The starting design is a nanobody (VHH) modelled against a DUF2087 domain-containing protein. Residues are numbered sequentially along each chain, not by an antibody scheme.

Target: MTKSITDFQDEHGRITGWPSDRRVAHQQAILHHLRGLFESGVAYGRAEVERLLADHTTLEDPTILIPELVEGDYLATDGQTYWRADSRPGSPSAEPRG

Starting design: QVQLQESGGGLVQAGGSLTLSCAVSGLIFSINKVGWFRQAPGKEREFVAAISLSTPNTYYTDSVKGRFTISRDNAKNTVFLQMNSLKPEDTAVYYCAAKDPSYTNIRRLSPDELYWGQGTQVTVSS

The two are predicted to dock like this:
Amino acid sequence: MTKSITDFQDEHGRITGWPSDRRVAHQQAILHHLRGLFESGVAYGRAEVERLLADHTTLEDPTILIPELVEGDYLATDGQTYWRADSRPGSPSAEPRG
Amino acid sequence: QVQLQESGGGLVQAGGSLTLSCAVSGLIFSINKVGWFRQAPGKEREFVAAISLSTPNTYYTDSVKGRFTISRDNAKNTVFLQMNSLKPEDTAVYYCAAKDPSYTNIRRLSPDELYWGQGTQVTVSS
């Protein structure tokens, strides 16, 4: 069940706030929305993850979302490289170099 | 039904090491993450570490980072917690827990939403 996140978006669709831990369903809906910034089977470095989040949020520190995306299994990481956690293991050329 | 069985607890001297095991059986596809919690006398149960069953993701509470390592052996459906450099404050009952795949955010995990083992005692003598 996905909560509406429009109260947390500006006119460009950027995320404008991170709800408190009391509002877990809204947090989950925001993270679900943000995972869409990432293509399946594509490897991302930390800096690129930060840039994508900075470009699609108005948060003062968008890096607070990275642990949330990993803990929720929206992204996977080996500590250096990030990828969509729901990606199927592919050929080595499609898999993150990590 | 998912079933969890811990083993490997015992008495160890401070500075020593111990490996806990959590054997997972039953409807294994009904879970996507396994972790360890611990409860010391007079304290609330606290998260220690967790591992995803489908990704390399691992998570640790700050007080155990660098000392504990969580791992899994998918062929045996077993999750391990390697505990090194043990301290008396690590003394607790350690519980294995598993999370339903329908929950994607760890913060939705209340005790009622987790599957639990029976617990194994770890005692670290000074």
């Amino acid at each position: 069940m996905t909560k509406s996140i429009t109260d947390f978006q500006d006119e460009h669709g950027r995320i404008t706030g991170w709800p408190s831990d009391r509002r877990v369903a809204h947090q989950q809906a925001i993270l679900h929305h943000l995972r869409g910034l990432f293509e399946s089977g594509v490897a991302y470095g930390r800096a690129e993850v930060e840039r994508l989040l900075a470009d699609h949020t108005t948060l003062e520190d968008p890096t607070i979302l990275i642990p949330e995306l990993v803990e929720g299994d929206y992204l996977a990481t080996d500590g250096q490289t990030y990828w969509r956690a729901d990606s199927r293991p592919g050929s080595p050329s499609a898999e993150p170099r990590g | 039904q998912v079933q969890l069985q811990e083993s490997g607890g015992g008495l160890v001297q401070a500075g020593g090491s111990l490996t806990l095991s959590c054997a997972v059986s039953g409807l294994i596809f009904s879970i996507n993450k396994v972790g360890w919690f611990r409860q010391a006398p007079g304290k609330e149960r606290e998260f220690v570490a967790a591992i995803s069953l489908s990704t390399p993701n691992t998570y640790y509470t700050d007080s155990v980072k660098g000392r504990f390592t969580i791992s899994r052996d998918n062929a045996k459906n077993t999750v391990f917690l390697q505990m090194n450099s043990l301290k008396p404050e690590d003394t607790a009952v350690y519980y294995c827990a598993a999370k339903d795949p329908s929950y994607t955010n760890i913060r939705r995990l209340s005790p009622d939403e987790l599957y639990w083992g029976q617990g194994t005692q770890v005692t670290v003598s000074s």

The binder sits around an acidic stretch of the target that includes E68, E71 and D73. Its CDR1 offers K33 to this patch, CDR2 lies against target V70 and the strand from L75 to T77, and CDR3 reaches the helix bearing target V24 and Q28. All structures and outcomes here are computed, with each design judged on its predicted interface, and nothing is measured. Each design is built from and compared with the template, the best design so far.

## Design 1: Y59K

Binder Y59, in CDR2, rests against target V70 and E71 and hydrogen-bonds to D73 and the V70 backbone. With lysine, predicted affinity is about the same, and the template stays. K59 forms a salt bridge with target E71, which may offset the lost hydrogen bonds.

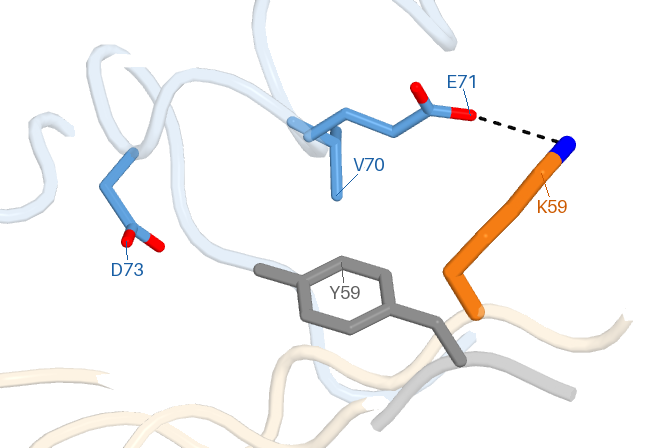
Y59K beside target V70, E71 and D73, with the old side chain gray, the new one orange and target residues blue. Only one of the repeated predictions is pictured each time, with dashes for its possible hydrogen bonds; the discussion ignores those that don't recur across predictions.

## Design 2: N105T

Binder N105, in CDR3, only grazes target G72. Threonine is predicted to be harmless but is not kept. It leans on target E71, a contact that apparently adds little.

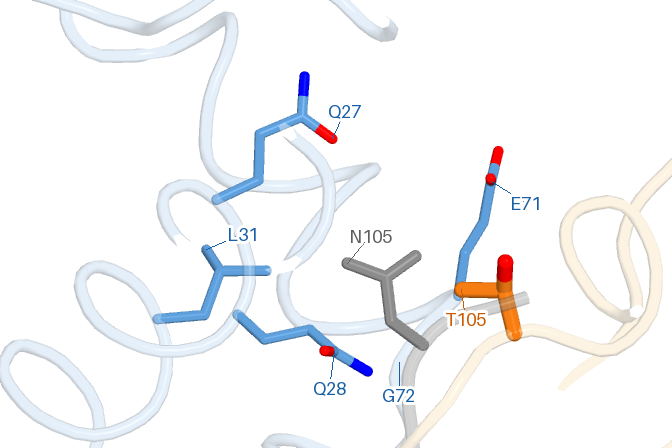
N105T near target Q27, L31, E71 and G72.

## Design 3: N32G+S52Y+R107Q

Binder N32 (CDR1) and S52 (CDR2) brush target D73, while R107 (CDR3) forms a salt bridge with target E68. Predicted affinity is lower, and the model cannot place the binder reliably. Lost charge pairing or a crowding tyrosine could be responsible.

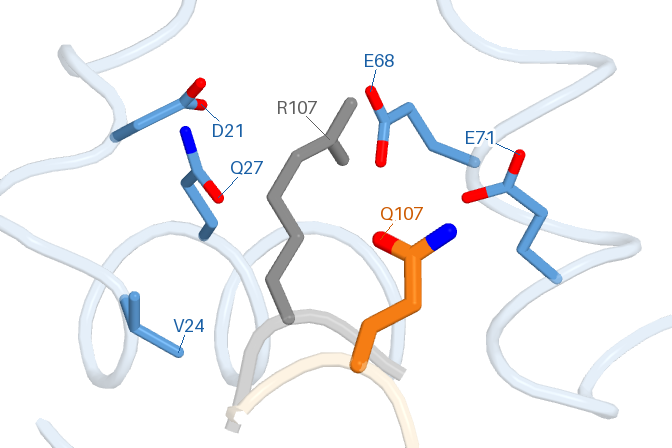
R107Q laid onto the template's pose, near target E68 and E71.

## Design 4: T104A

Binder T104, in CDR3, hydrogen-bonds to target Q28. Alanine leaves predicted affinity essentially unchanged, so the template stands. A104 still touches Q28, suggesting that the hydroxyl is dispensable.

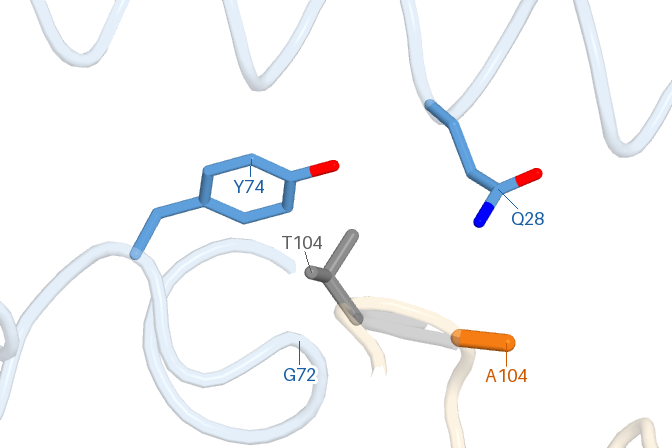
T104A beside target Q28, G72 and Y74.

## Design 5: N105R

This change puts a long, positive side chain where binder N105 skims target G72. The result is a predicted gain, and the design becomes the template. R105 forms a salt bridge with target E68, hydrogen-bonds to Q27 and lies along Q27, L31 and E71. Arginine probably has the reach and charge to link the two helical segments. Elsewhere, binder S52 gains a hydrogen bond to target D73 and binder Y103 meets target R35, while T104 loses its bond to Q28.

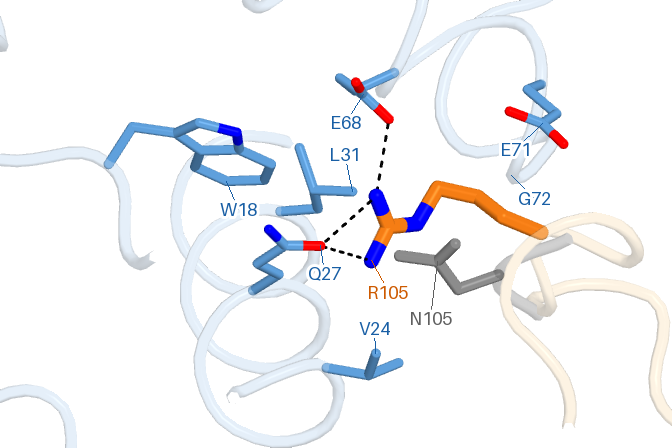
N105R among target Q27, L31, E68 and E71.

## Design 6: Y59W+Y103D+R107Y

In this template, binder Y59 touches target E71, Y103 in CDR3 lies against target H32, R35, D73 and Y74, and R107 pairs with target E68 and E71. The predicted loss is large, and no dependable pose emerges. Removing a positive charge and adding a negative one plausibly suits this acidic surface poorly.

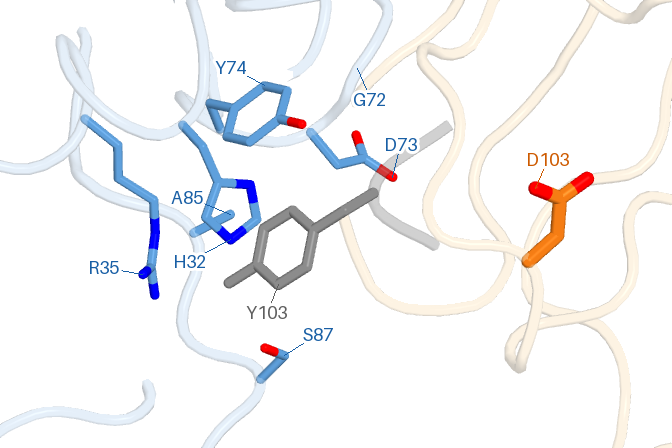
Y103D laid onto the template's pose, near target H32, R35, D73 and Y74.

## Design 7: R107K

Binder R107 forms salt bridges with target E68 and E71, and its backbone hydrogen-bonds to E71. Lysine is predicted to be harmful. K107 bridges only to E71, and binder S52 loses its bond to target D73. Charge alone seems insufficient: arginine's broad guanidinium group can more readily engage both glutamates.

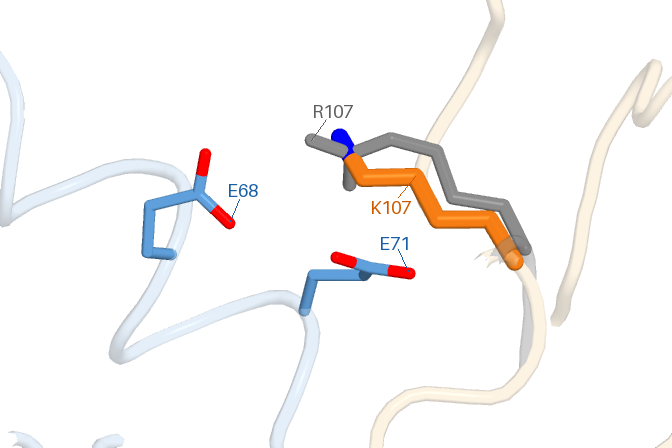
R107K beside target E68 and E71.

## Design 8: S52W+N57V+R105Y

Binder S52 and N57, both in CDR2, hydrogen-bond to target D73, and N57 also bonds to the backbone of target V70, L75 and T77. Binder R105 links target Q27 and E68. By the model, this design is far less likely to bind, and its placement is uncertain. Each change disturbs polar contacts, so none can be singled out.

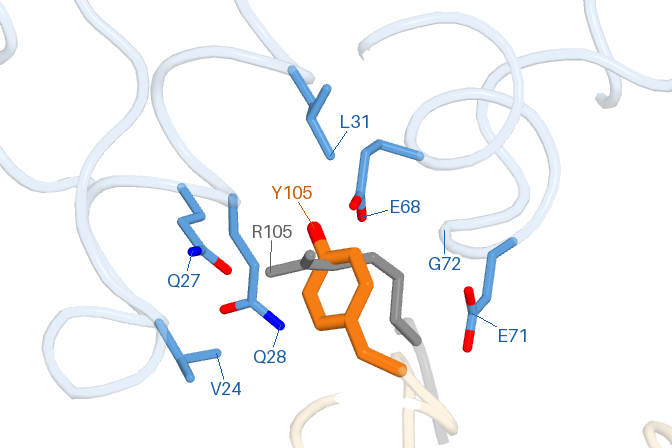
R105Y among target Q27, L31, E68 and E71.

## Design 9: T55R+K99N+R105S

Binder T55 (CDR2) bonds to target D73 and touches A76, K99 (CDR3) has no lasting contact, and R105 pairs with target E68. Predicted affinity is much lower, with no settled pose. Serine cannot reach as far as arginine, which may matter, though the other changes could contribute.

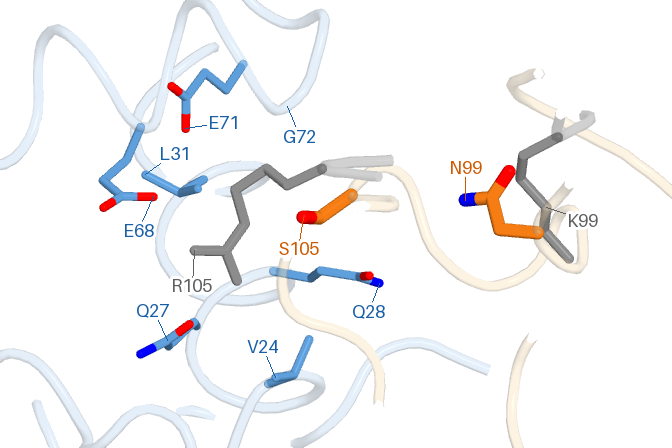
R105S and K99N, with target Q27, E68 and E71.

## Design 10: N57K

Binder N57 nestles against target V70 and A76, bonding to D73 and the nearby backbone. This single change brings a large predicted loss, and the model finds no convincing pose. Asparagine's compact amide both donates and accepts hydrogen bonds, a fit that the longer, donor-only lysine probably cannot reproduce, even beside an acidic residue.

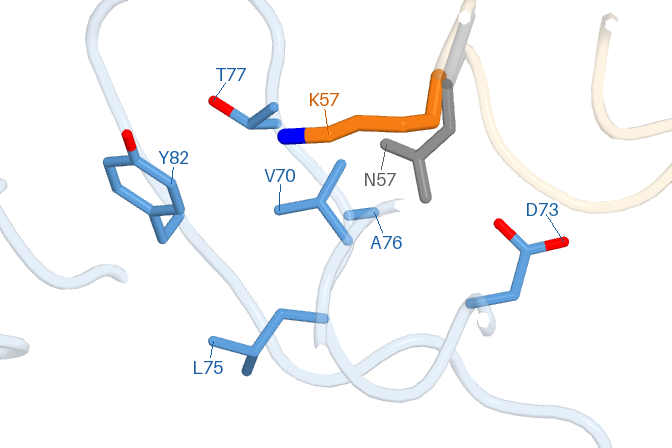
N57K laid onto the template's pose, near target V70, D73, L75 and T77.

## Design 11: K33L+S102A+Y103E

Binder K33 pairs with target D73 and bonds to the E71 backbone. In CDR3, S102 has no stable partner, while Y103 hydrogen-bonds to target R35. Together the changes are predicted to be very harmful, leaving the pose unresolved. A lost salt bridge and a new negative charge near target D73 are both possible causes.

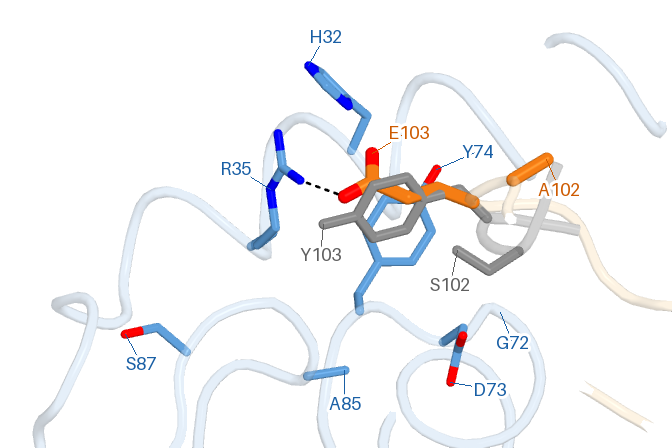
Y103E and S102A, with target H32, R35, D73 and Y74.

## Design 12: P56Y

Binder P56, in CDR2, sits against target W83. Predicted affinity is lower with tyrosine. Y56 finds no consistent contact and binder Y103 loses its packing against target R35, although binder T55 now presses on target D73 and binder R108 pairs with target E68. Proline may both fit the tryptophan and hold the loop in shape.

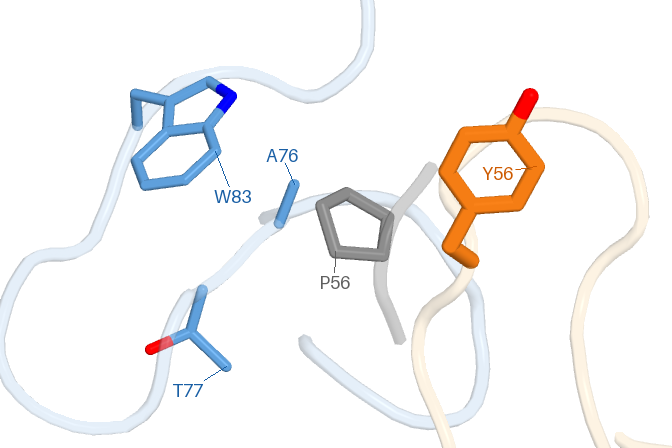
P56Y near target A76, T77 and W83.

## Design 13: Y103N

Binder Y103 spreads across target H32, R35, D73 and Y74, hydrogen-bonding to R35. Asparagine is predicted to be helpful and joins N105R in the template. N103 bonds to the backbone of target G72 and D73, still touches Y74, and reaches Q28 through its own backbone. Binder R105 also gains a bond to Q28, while S52 loses its bond to D73. The new polar contacts may seat CDR3 more snugly.

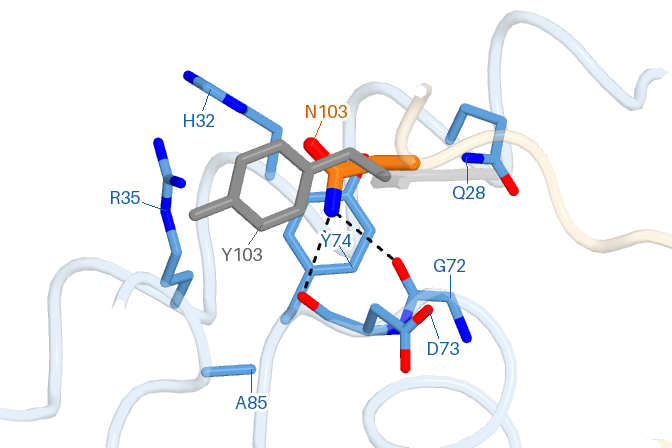
Y103N among target Q28, R35, G72, D73 and Y74.

## Design 14: P101I

Binder P101, in CDR3, makes no persistent contact with the target. Isoleucine gives a predicted loss. It finds no partner either, and binder R105 loses its bond to target Q28. Direct contacts explain little here, but proline may help shape the loop.

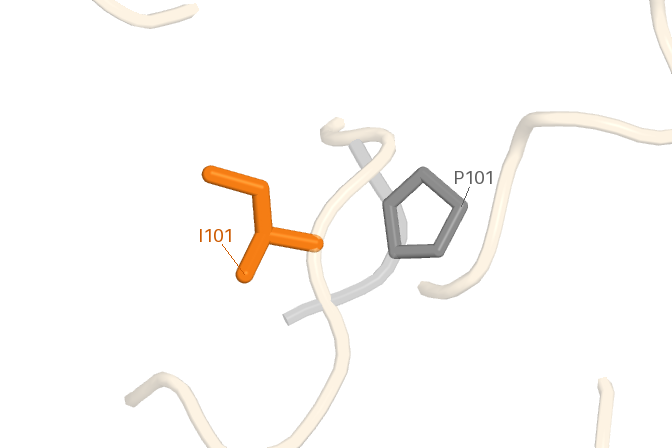
P101I, with no target residue close enough to be drawn.

## Design 15: Y59K+R108L+D112S

Binder Y59 touches target E71. In CDR3, R108 lies against target D21 and V24 and forms a salt bridge with D21, while D112 has no regular contact. Predicted affinity is higher, and all three changes enter the template.

K59 pairs with target E71, and L108 keeps the packing against D21 and V24. Binder R107 takes over the salt bridge to D21, and R105 gains contact with target G72. Better-placed charges may explain the gain, but no single change can be credited, and Y59K alone was neutral in the starting design.

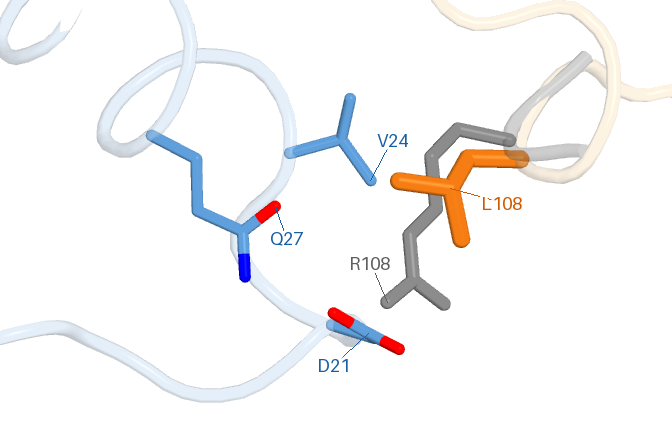
R108L beside target D21, V24 and Q27.

## Design 16: N103F

Binder N103 bonds to the backbone of target G72 and D73 and touches Y74. By the model, the phenylalanine design is about as likely to bind, so the template keeps asparagine. F103 rests on target R35, D73 and Y74, and binder T104 gains a backbone-to-backbone bond with target G72, which together may replace asparagine's bonds. The contacts do not explain why phenylalanine matches asparagine when tyrosine, in an earlier template, falls short.

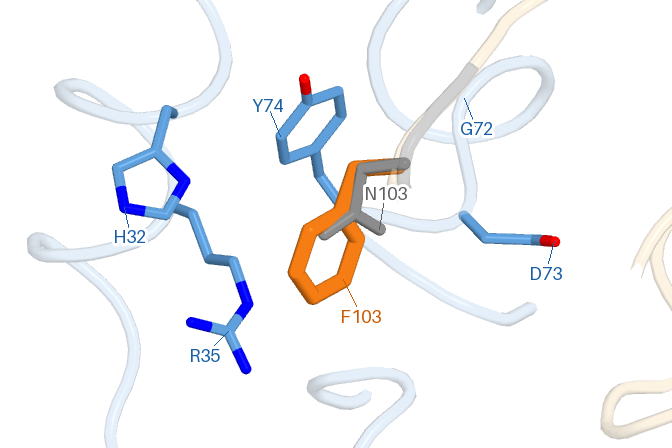
N103F near target R35, G72, D73 and Y74.

## Design 17: N57W+N103T+R105F

Binder N57 and N103 both bond to the target's backbone, and R105 spans target Q27 and E68. A large predicted loss follows, with no trustworthy pose. Bulky rings at 57 and 105 probably cannot sustain the polar network, although their effects cannot be separated from that of N103T.

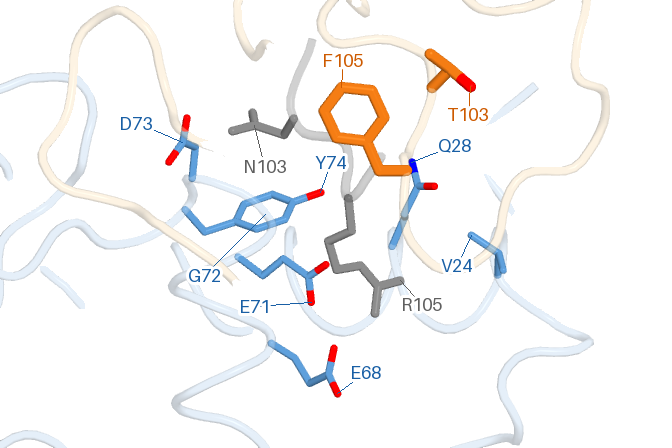
R105F and N103T laid onto the template's pose, near target E68, E71, G72 and D73.

## Design 18: S54T+R105Y+R107F

Binder S54, in CDR2, has no steady partner, while R105 pairs with target E68 and R107 with target D21, E68 and E71. Predicted affinity is far lower, and the binder's position becomes uncertain. The likeliest reason is that neutral aromatic rings cannot replace the arginines' salt bridges.

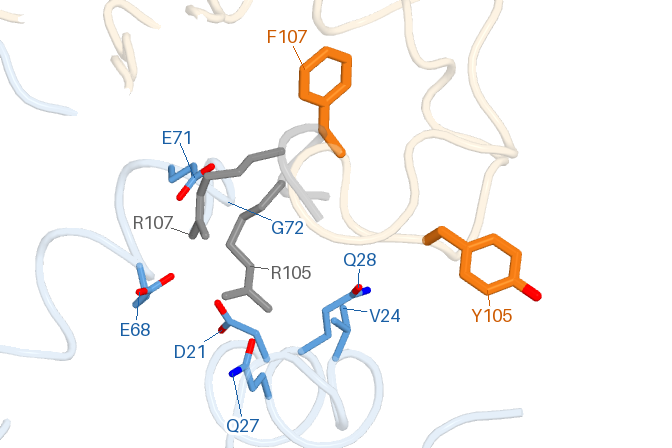
R105Y and R107F laid onto the template's pose, near target D21, Q27, E68 and E71.

## The final design

Design 15 is the best overall. It carries Y59K+Y103N+N105R+R108L+D112S, its interface is modelled with confidence, and its predicted affinity is far higher than that of the starting design.

Final sequence: QVQLQESGGGLVQAGGSLTLSCAVSGLIFSINKVGWFRQAPGKEREFVAAISLSTPNTKYTDSVKGRFTISRDNAKNTVFLQMNSLKPEDTAVYYCAAKDPSNTRIRLLSPSELYWGQGTQVTVSS

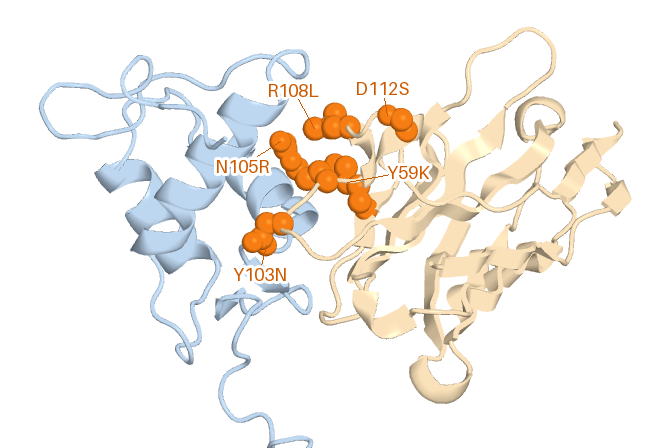
The final complex, with the target pale blue, the binder pale orange and side chains that differ from the start as orange spheres.

## What the target wants

The predictions favor positive side chains facing the target's D21, E68, E71 and D73. Arginine at binder position 105 reaches from target Q27 to E68, and arginine at 107 engages the acidic cluster better than lysine does. Binder K33 pairs with target D73, though it is never changed alone.

They also favor a close fit to the target's backbone, above all through asparagine at binder position 57, along with proline at 56 against target W83 and proline at 101 within CDR3. There is more freedom elsewhere in the binder: 103 accepts asparagine or phenylalanine, 59 tyrosine or lysine, and 104 threonine or alanine. Leucine at 108 fits against target V24 in the final combination.

The predictions argue against lysine at 57 or 107, tyrosine at 56 and isoleucine at 101. Acidic residues at 103 and aromatic replacements for the arginines at 105 and 107 also look best avoided, although that evidence comes only from designs with several changes.